Researcher: The target is a bacterial N-acetyltransferase domain-containing protein.

Target sequence: MIRPFQKEDMEPVIQIWLESSIQAHNFISEDFWTAKAKDMRAIYLPAAETYVYEDVDDVNGFISLYENTIAAIFVSPCCQGKGIGKELIAKAKELRKTLQLTVYKANHKSISFYEKCGFRFLSEQQDEHTGFTELVMIFP

Starting minibinder sequence: SEEERQRTIEILLKAIATVLMEIFKLKVAINNLKVAYIELKELGENKAANIAKKAVEKLEKEKKKAYKIFRELNKELAKVEGDPYSDDDFLKN

Co-folded model of the target and the binder:
Amino acid sequence: MIRPFQKEDMEPVIQIWLESSIQAHNFISEDFWTAKAKDMRAIYLPAAETYVYEDVDDVNGFISLYENTIAAIFVSPCCQGKGIGKELIAKAKELRKTLQLTVYKANHKSISFYEKCGFRFLSEQQDEHTGFTELVMIFP
Amino acid sequence: SEEERQRTIEILLKAIATVLMEIFKLKVAINNLKVAYIELKELGENKAANIAKKAVEKLEKEKKKAYKIFRELNKELAKVEGDPYSDDDFLKN
Repeated sequence: MIRPFQKEDMEPVIQIWLESSIQAHNFISEDFWTAKAKDMRAIYLPAAETYVYEDVDDVNGFISLYENTIAAIFVSPCCQGKGIGKELIAKAKELRKTLQLTVYKANHKSISFYEKCGFRFLSEQQDEHTGFTELVMIFP
Repeated sequence: SEEERQRTIEILLKAIATVLMEIFKLKVAINNLKVAYIELKELGENKAANIAKKAVEKLEKEKKKAYKIFRELNKELAKVEGDPYSDDDFLKN
């Protein structure tokens, strides 16, 4: 079930984001992620329009929109492969006539997922922070 | 003091997060203008398309300036945090 983010969802949403980030970057200190979590609470999430996927009493995923951009979409690792990401995208499509996002070119799994959700390639660019190539994808 | 060090770290992290949020907003605006450029070209509105293209170029320059500020702040953060887990420790284990 997808519903608007509420104050009580803050810690579950932060936990989903942390688990995904730590899994990808396990060499980074806990102090770094703790500090970024404060900015997620104070800056990033308040600036976005966020919806959560809830199953019974558990938040298992979320999507954050900023204007027509999908700024974040995350599904708990334990719950991936169950169509939750597709449902979160469907919610974003209800709320916006057009959508856009960026994704690293090397992230073939995510690119394939977005293509199956109806996104198409617009352009390629370099992420000046990481130096990696990223794709801009748009819907429709 | 450790309290002053921790306070400095918190201030720098918030400044960095603020600059990263500004970079994100610039990325959104740039992408919107790229879409506008493509659509205006398809409609034959070449003067308007050129305005969108020039706006992209202007915002790309602003994004580069913001990245420079981010790198400078990150460098200052590294000085304050020190390196208690130095390269030497990891490379020699």

Modeller: Every structure and binding effect discussed here is inferred by computation, not measured.

Researcher: Binder E10, in helix 1, forms a salt bridge with target K38. What does E10V do?

Modeller: It is predicted to be harmless, and the starting design remains the incumbent. The valine has no steady contact, the pose shifts, and binder L13 leaves target A35. The salt bridge seems to contribute little.

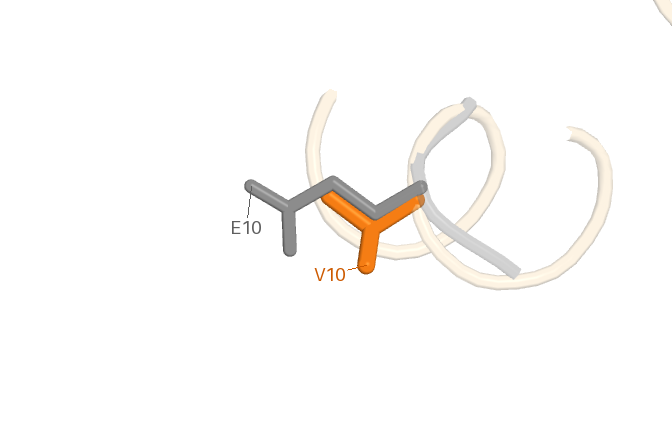
E10V, with the old side chain gray and the new one orange; target residues, blue in close-ups, are too distant to appear here. Only one of the repeated predictions is pictured each time, with dashes for its possible hydrogen bonds; the discussion ignores those that don't recur across predictions.

Researcher: In binder helix 1, L13 touches target A35, and F24 lies against target Y66, T69 and A71. What about L13Y with F24Y?

Modeller: Predicted affinity is much higher, and this mutant becomes the incumbent. In a shifted pose, Y13 meets target A42 and I43, while Y24 keeps the same partners. Binder I16 gains target I43, and binder L20 gains target Y44 and Y66, though some other contacts go. The helix may sit better, but neither mutation can take sole credit.

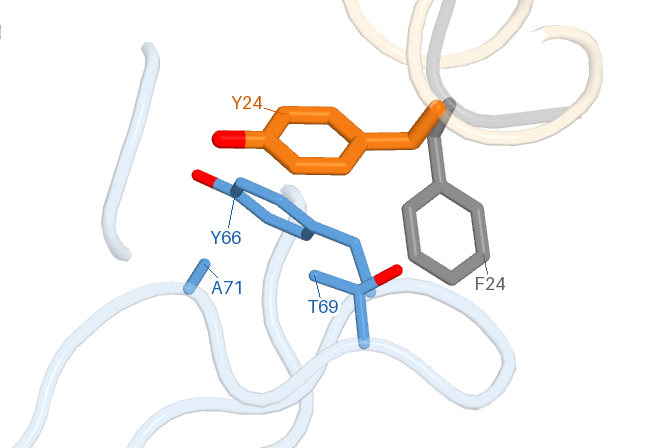
F24Y beside target Y66, T69 and A71.

Researcher: Then Y13I with L20V, where binder Y13 touches target A42 and I43, and its helix neighbour L20 touches target Y44 and Y66?

Modeller: Predicted affinity falls. I13 keeps only target A42, while V20 retains both tyrosines. Smaller side chains probably fill this surface less well, though their separate effects are unknown.

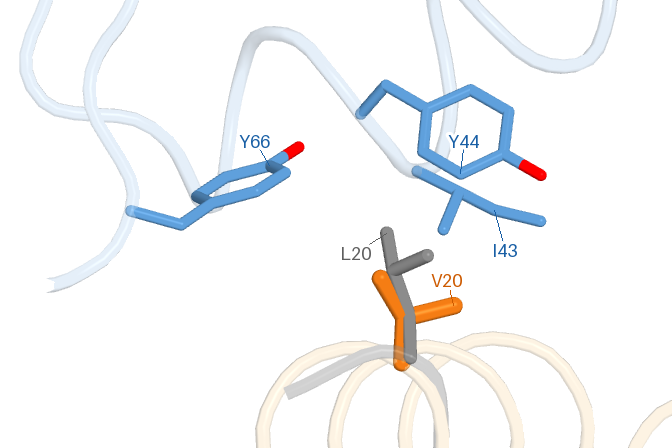
L20V with target I43, Y44 and Y66.

Researcher: Binder F90, in the C-terminal loop, rests on target F32. What if F90T accompanies Y13H, which changes the residue on target A42 and I43?

Modeller: The pair is predicted to be very damaging. H13 only grazes target K38, T90 has no steady partner, and binder I16 and L20 lose their packing. Replacing two large aromatics with smaller polar groups plausibly buries less hydrophobic surface.

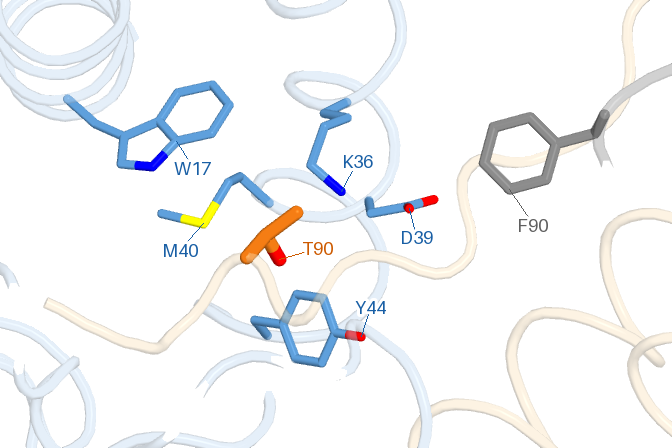
F90T with target W17, K36, D39, M40 and Y44.

Researcher: In helix 1, binder Y24 contacts target Y66, T69 and A71, and binder K34 contacts target L122 and S123, hydrogen bonding to the serine. How does Y24I with K34N fare?

Modeller: Predicted affinity falls sharply. No reliable pose emerges, so contacts cannot explain the result or assign it to either mutation.

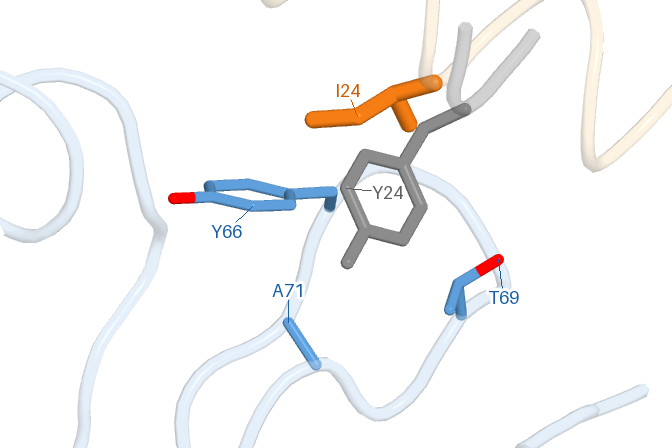
Y24I with target Y66, T69 and A71.

Researcher: And Y24F, at that same patch, with R71L, where the binder's helix 2 leans on target H129?

Modeller: This mutant is predicted to be harmful. F24 keeps target Y66 and A71 but not T69, and L71 makes no lasting contact. The pose shifts, taking binder Y13 and I16 off target I43. The tyrosine hydroxyl, the arginine or both may help position the binder.

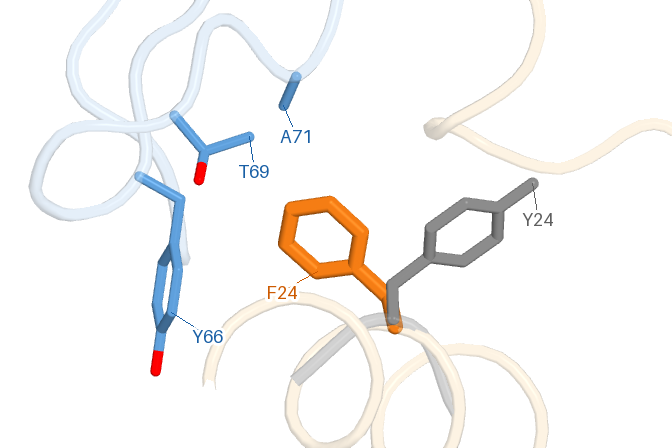
Y24F against target Y66, T69 and A71.

Researcher: In the binder's loop, P84 just brushes target D31, and F90 touches target F32. What follows from P84L with F90Y?

Modeller: They are predicted to destabilize the complex greatly. L84 finds no steady partner, Y90 scarcely reaches target A35, and binder Y13 and I16 lose their packing as the pose moves. Losing proline's rigidity or adding a hydroxyl could rearrange the loop.

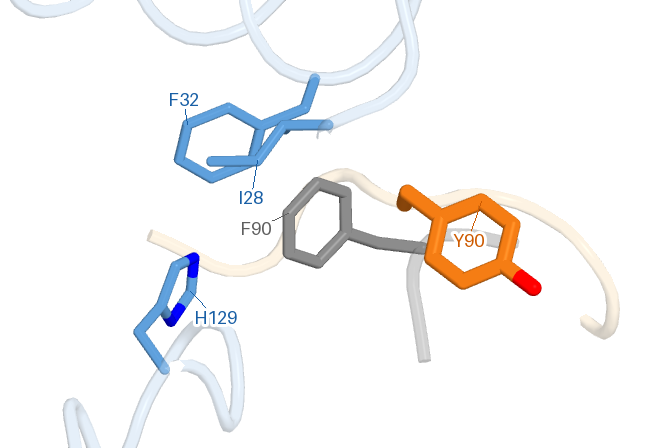
F90Y with target I28, F32 and H129.

Researcher: Suppose Y24F comes with F90K, changing the binder rings that meet target Y66, T69 and A71, and target F32, respectively.

Modeller: Predicted affinity is far lower. In a shifted pose, F24 touches target Y44, Y66 and A71, K90 holds nothing steadily, and binder Y13 and I16 disengage again. A charge may suit the hydrophobic surroundings of position 90 poorly, although Y24F could share the cost.

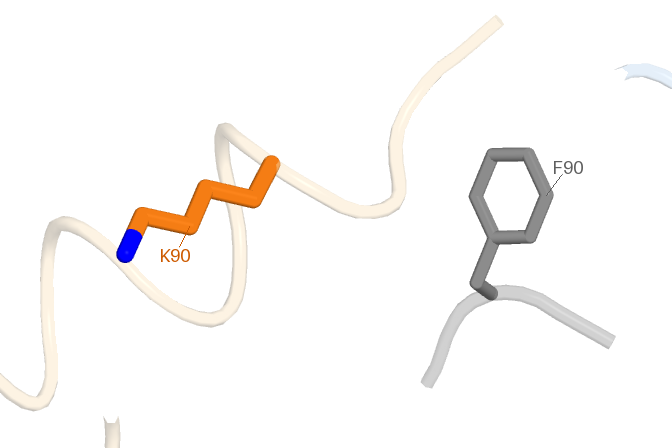
F90K, with no target residue near enough to draw.

Researcher: What does Y13V do alone, replacing the binder ring on target A42 and I43?

Modeller: It is predicted to be very harmful. V13 has no stable contact. Binder I16 leaves target I43, and binder L20 trades target Y44 and Y66 for I43. This isolates position 13 and suggests that a short, branched side chain lacks the reach to hold helix 1 in place.

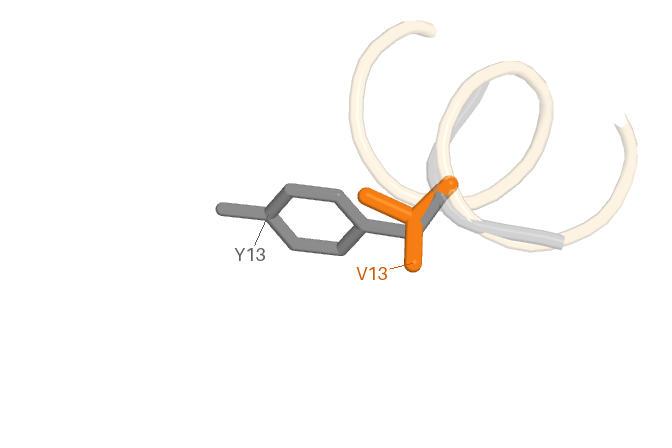
Y13V, with no target residue within drawing range.

Researcher: How about F90P, replacing the loop phenylalanine that sits on target F32?

Modeller: Predicted affinity rises, making this the incumbent. P90 nestles against target W17, M40 and Y44, with a backbone hydrogen bond to W17. Binder D88 gains a backbone hydrogen bond to target K36, and binder N93 reaches target F74. Proline probably restricts the loop to a fitting shape, which threonine, tyrosine and lysine would not enforce.

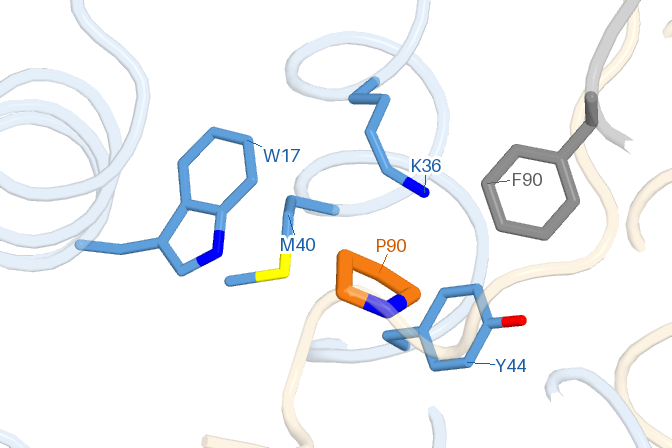
F90P among target W17, K36, M40 and Y44.

Researcher: Binder E81, in helix 2, lies near the like-charged target D39. Binder K92, in the loop, forms salt bridges with target D127 and E134, hydrogen bonds to T102 and touches Y104. What about E81D with K92H?

Modeller: The combination is predicted to be damaging. D81 gains a salt bridge to target K38. H92 keeps target Y104 and hydrogen bonds to E134, but loses both salt bridges and the T102 bond. Shorter, mostly neutral histidine probably suits this acidic site less well, though the mutations are not separated.

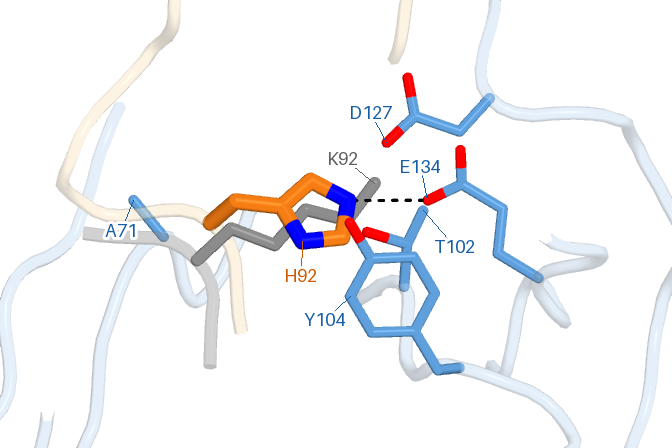
K92H with target A71, T102, Y104, D127 and E134.

Researcher: In the binder's loop, D83 touches target A35 and forms a salt bridge with target K38. What does D83E change?

Modeller: Predicted affinity is about the same, so the incumbent stays. E83 only skims target K38, but binder E81 takes up a salt bridge with it, which may compensate.

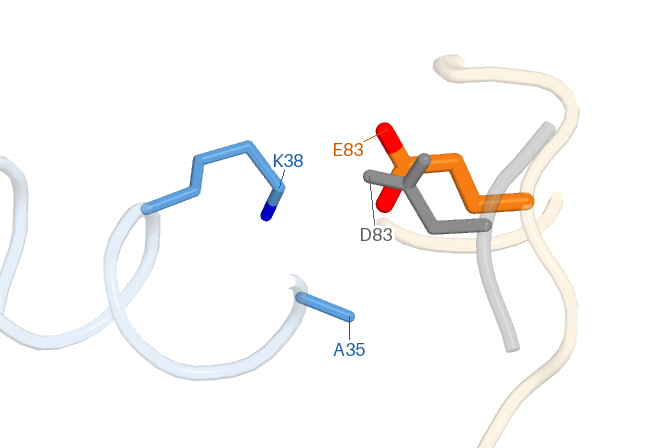
D83E near target A35 and K38.

Researcher: And D83E, at that same site, combined with L20F, where helix 1 meets target Y44 and Y66?

Modeller: Predicted affinity is lower. Both new residues keep the old partners. Since D83E alone is tolerated, L20F is the likelier cause. Its ring may fit awkwardly, but the contacts show no clear reason.

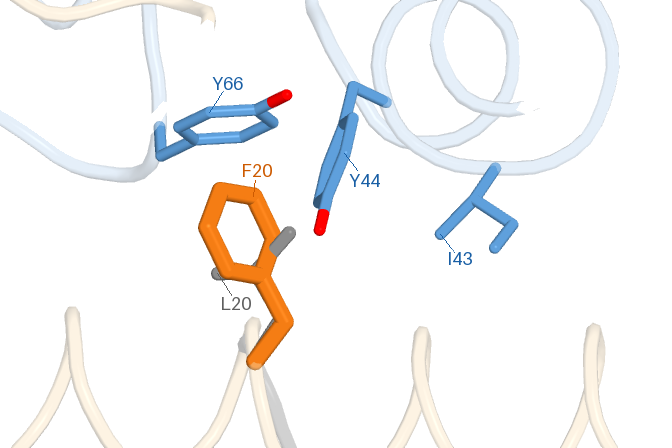
L20F beside target I43, Y44 and Y66.

Researcher: Binder A17, in helix 1, lies just within reach of target I43 and A47. What happens with A17V?

Modeller: It is predicted to destabilize the complex. V17 packs against both residues, while binder Y67 loses target H129. More local contact need not help: valine may crowd the interface, and it generally favors helices less than alanine does.

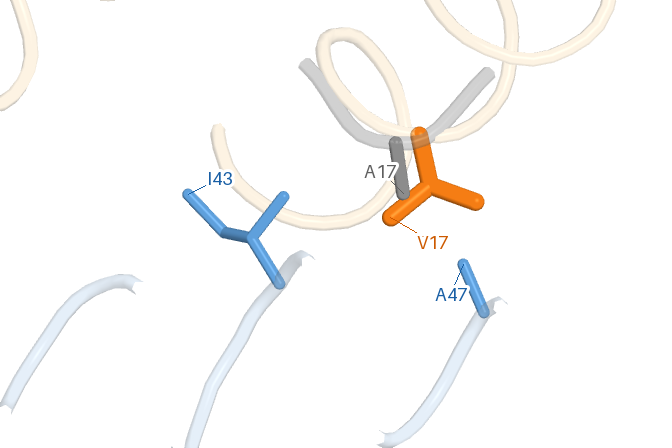
A17V facing target I43 and A47.

Researcher: What about E81Q with S86I? Binder E81 is near the acidic target D39, and loop residue S86 touches target F32.

Modeller: Together they are predicted to be advantageous, and both enter the incumbent. Q81 lightly contacts target K38 and D39, and I86 stays on target F32. Binder D88 swaps its backbone hydrogen bond to target K36 for a salt bridge. Less charge repulsion, better hydrophobic packing or both could account for the gain.

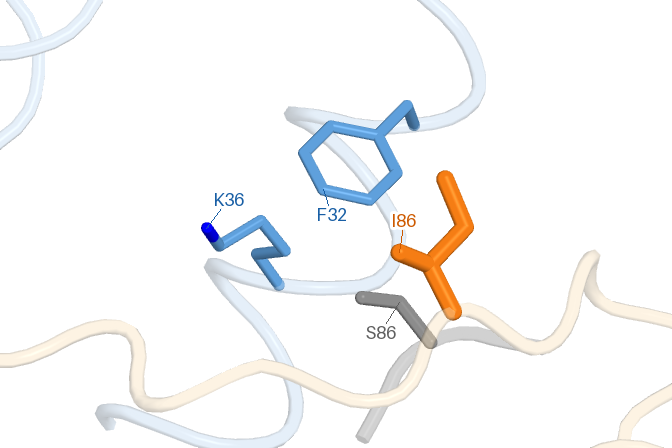
S86I with target F32 and K36.

Researcher: The binder's terminal N93 rests against target F74. How does N93F fare?

Modeller: It is predicted to be tolerated, without displacing the incumbent. F93 adds target S20 and H25 to F74, while binder V28 loses target N68. The extra packing brings no clear benefit, perhaps because a chain end is mobile.

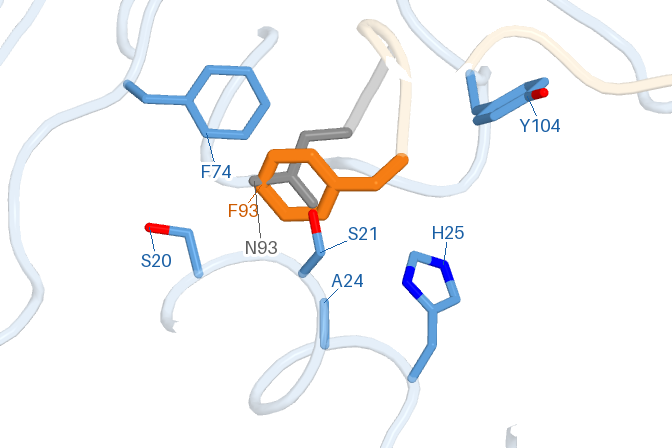
N93F with target S20, S21, A24, H25, F74 and Y104.

Researcher: Binder L91, in the loop, contacts target M40, Y44, Y66, A71 and A72, and binder L20 shares the two tyrosines. What does L20M with L91V do?

Modeller: Predicted affinity falls steeply. M20 keeps both tyrosines and adds target I43, whereas V91 has no steady contact. Valine is probably too short for this hydrophobic pocket, although a cost from methionine cannot be excluded.

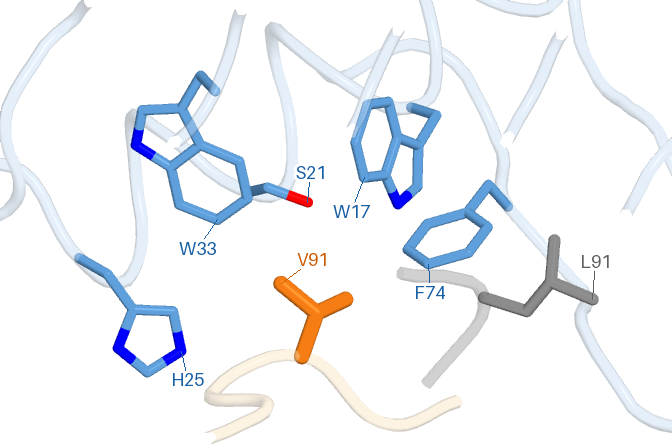
L91V with target W17, S21, H25, W33 and F74.

Researcher: In helix 2, binder Y67 lies on target E128 and H129. What about Y67L?

Modeller: It is predicted to be harmless, and the incumbent is unchanged. L67 keeps only target E128. Binder K64 loses its salt bridge to that glutamate, while binder R71 gains a hydrogen bond to its backbone, possibly balancing the losses.

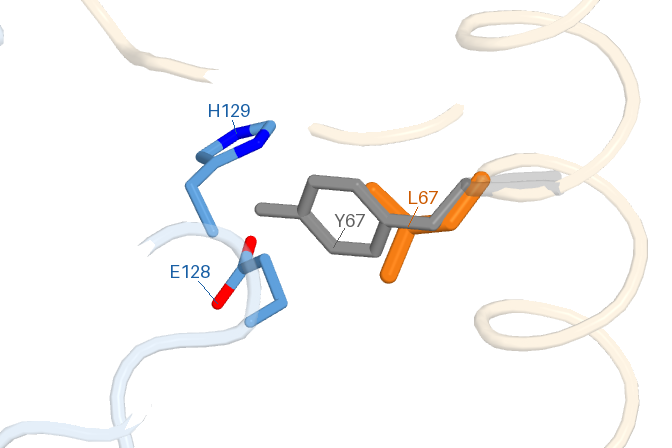
Y67L beside target E128 and H129.

Researcher: Binder D88, in the loop, has a salt bridge to target K36. What is the effect of D88I?

Modeller: It is predicted to stabilize the complex and joins the incumbent. I88 gives up the bridge and settles against target F32 and W33. Binder P84 moves from target A35 to F32, and binder I86 gains target I28. Covering this aromatic patch seems worth more than the charge pair.

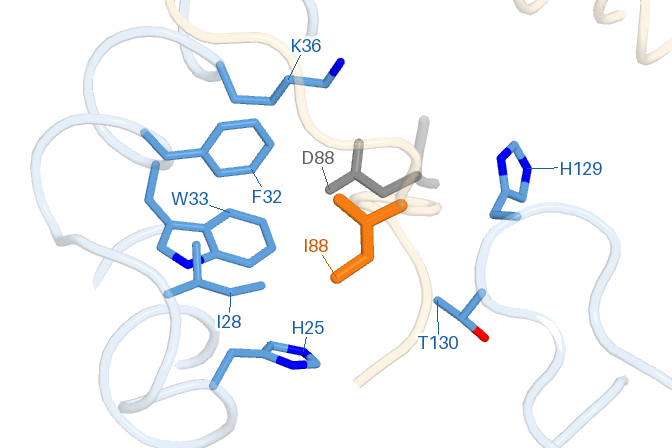
D88I amid target H25, I28, F32, W33, K36, H129 and T130.

Researcher: Which design is best overall?

Modeller: The one carrying L13Y, F24Y, E81Q, S86I, D88I and F90P. Its predicted affinity is far higher than the starting design's, and its interface is modelled with confidence.

Final sequence: SEEERQRTIEILYKAIATVLMEIYKLKVAINNLKVAYIELKELGENKAANIAKKAVEKLEKEKKKAYKIFRELNKELAKVQGDPYIDIDPLKN

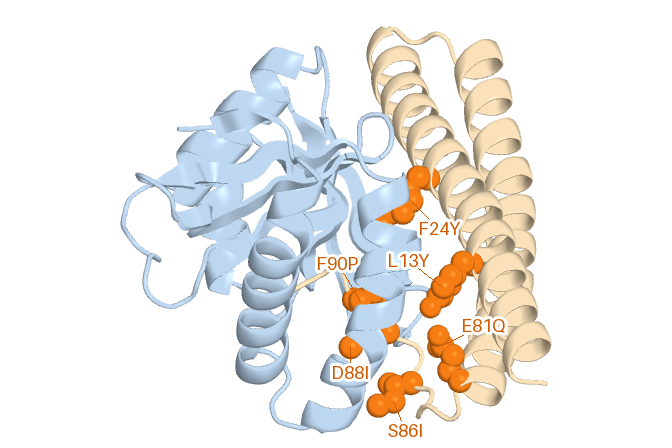
The final complex, with the target pale blue, the binder pale orange and side chains that differ from the start as orange spheres.

Researcher: What does this target want from a binder?

Modeller: Along binder helix 1, the predictions favor tyrosine at 13 against target A42 and I43, a small alanine at 17, and leucine at 20 against target Y44 and Y66. Tyrosine at 24, on target Y66, T69 and A71, also looks preferable, though it never varies alone.

In the binder's loop, they favor proline at 90 against target W17, M40 and Y44, and isoleucine at 88 on target F32 and W33. Paired mutations also point to a hydrophobic residue at 86, leucine at 91 in the hydrophobic pocket, lysine at 92 beside target D127 and E134, and a neutral residue at 81 in helix 2, near target D39. Binder positions 10, 67, 83 and 93 each tolerate the substitution tried.

The predictions argue against shrinking binder residues 13 or 91, enlarging 17 or 20, putting polar or charged side chains at 90, and removing the positive charge at 92.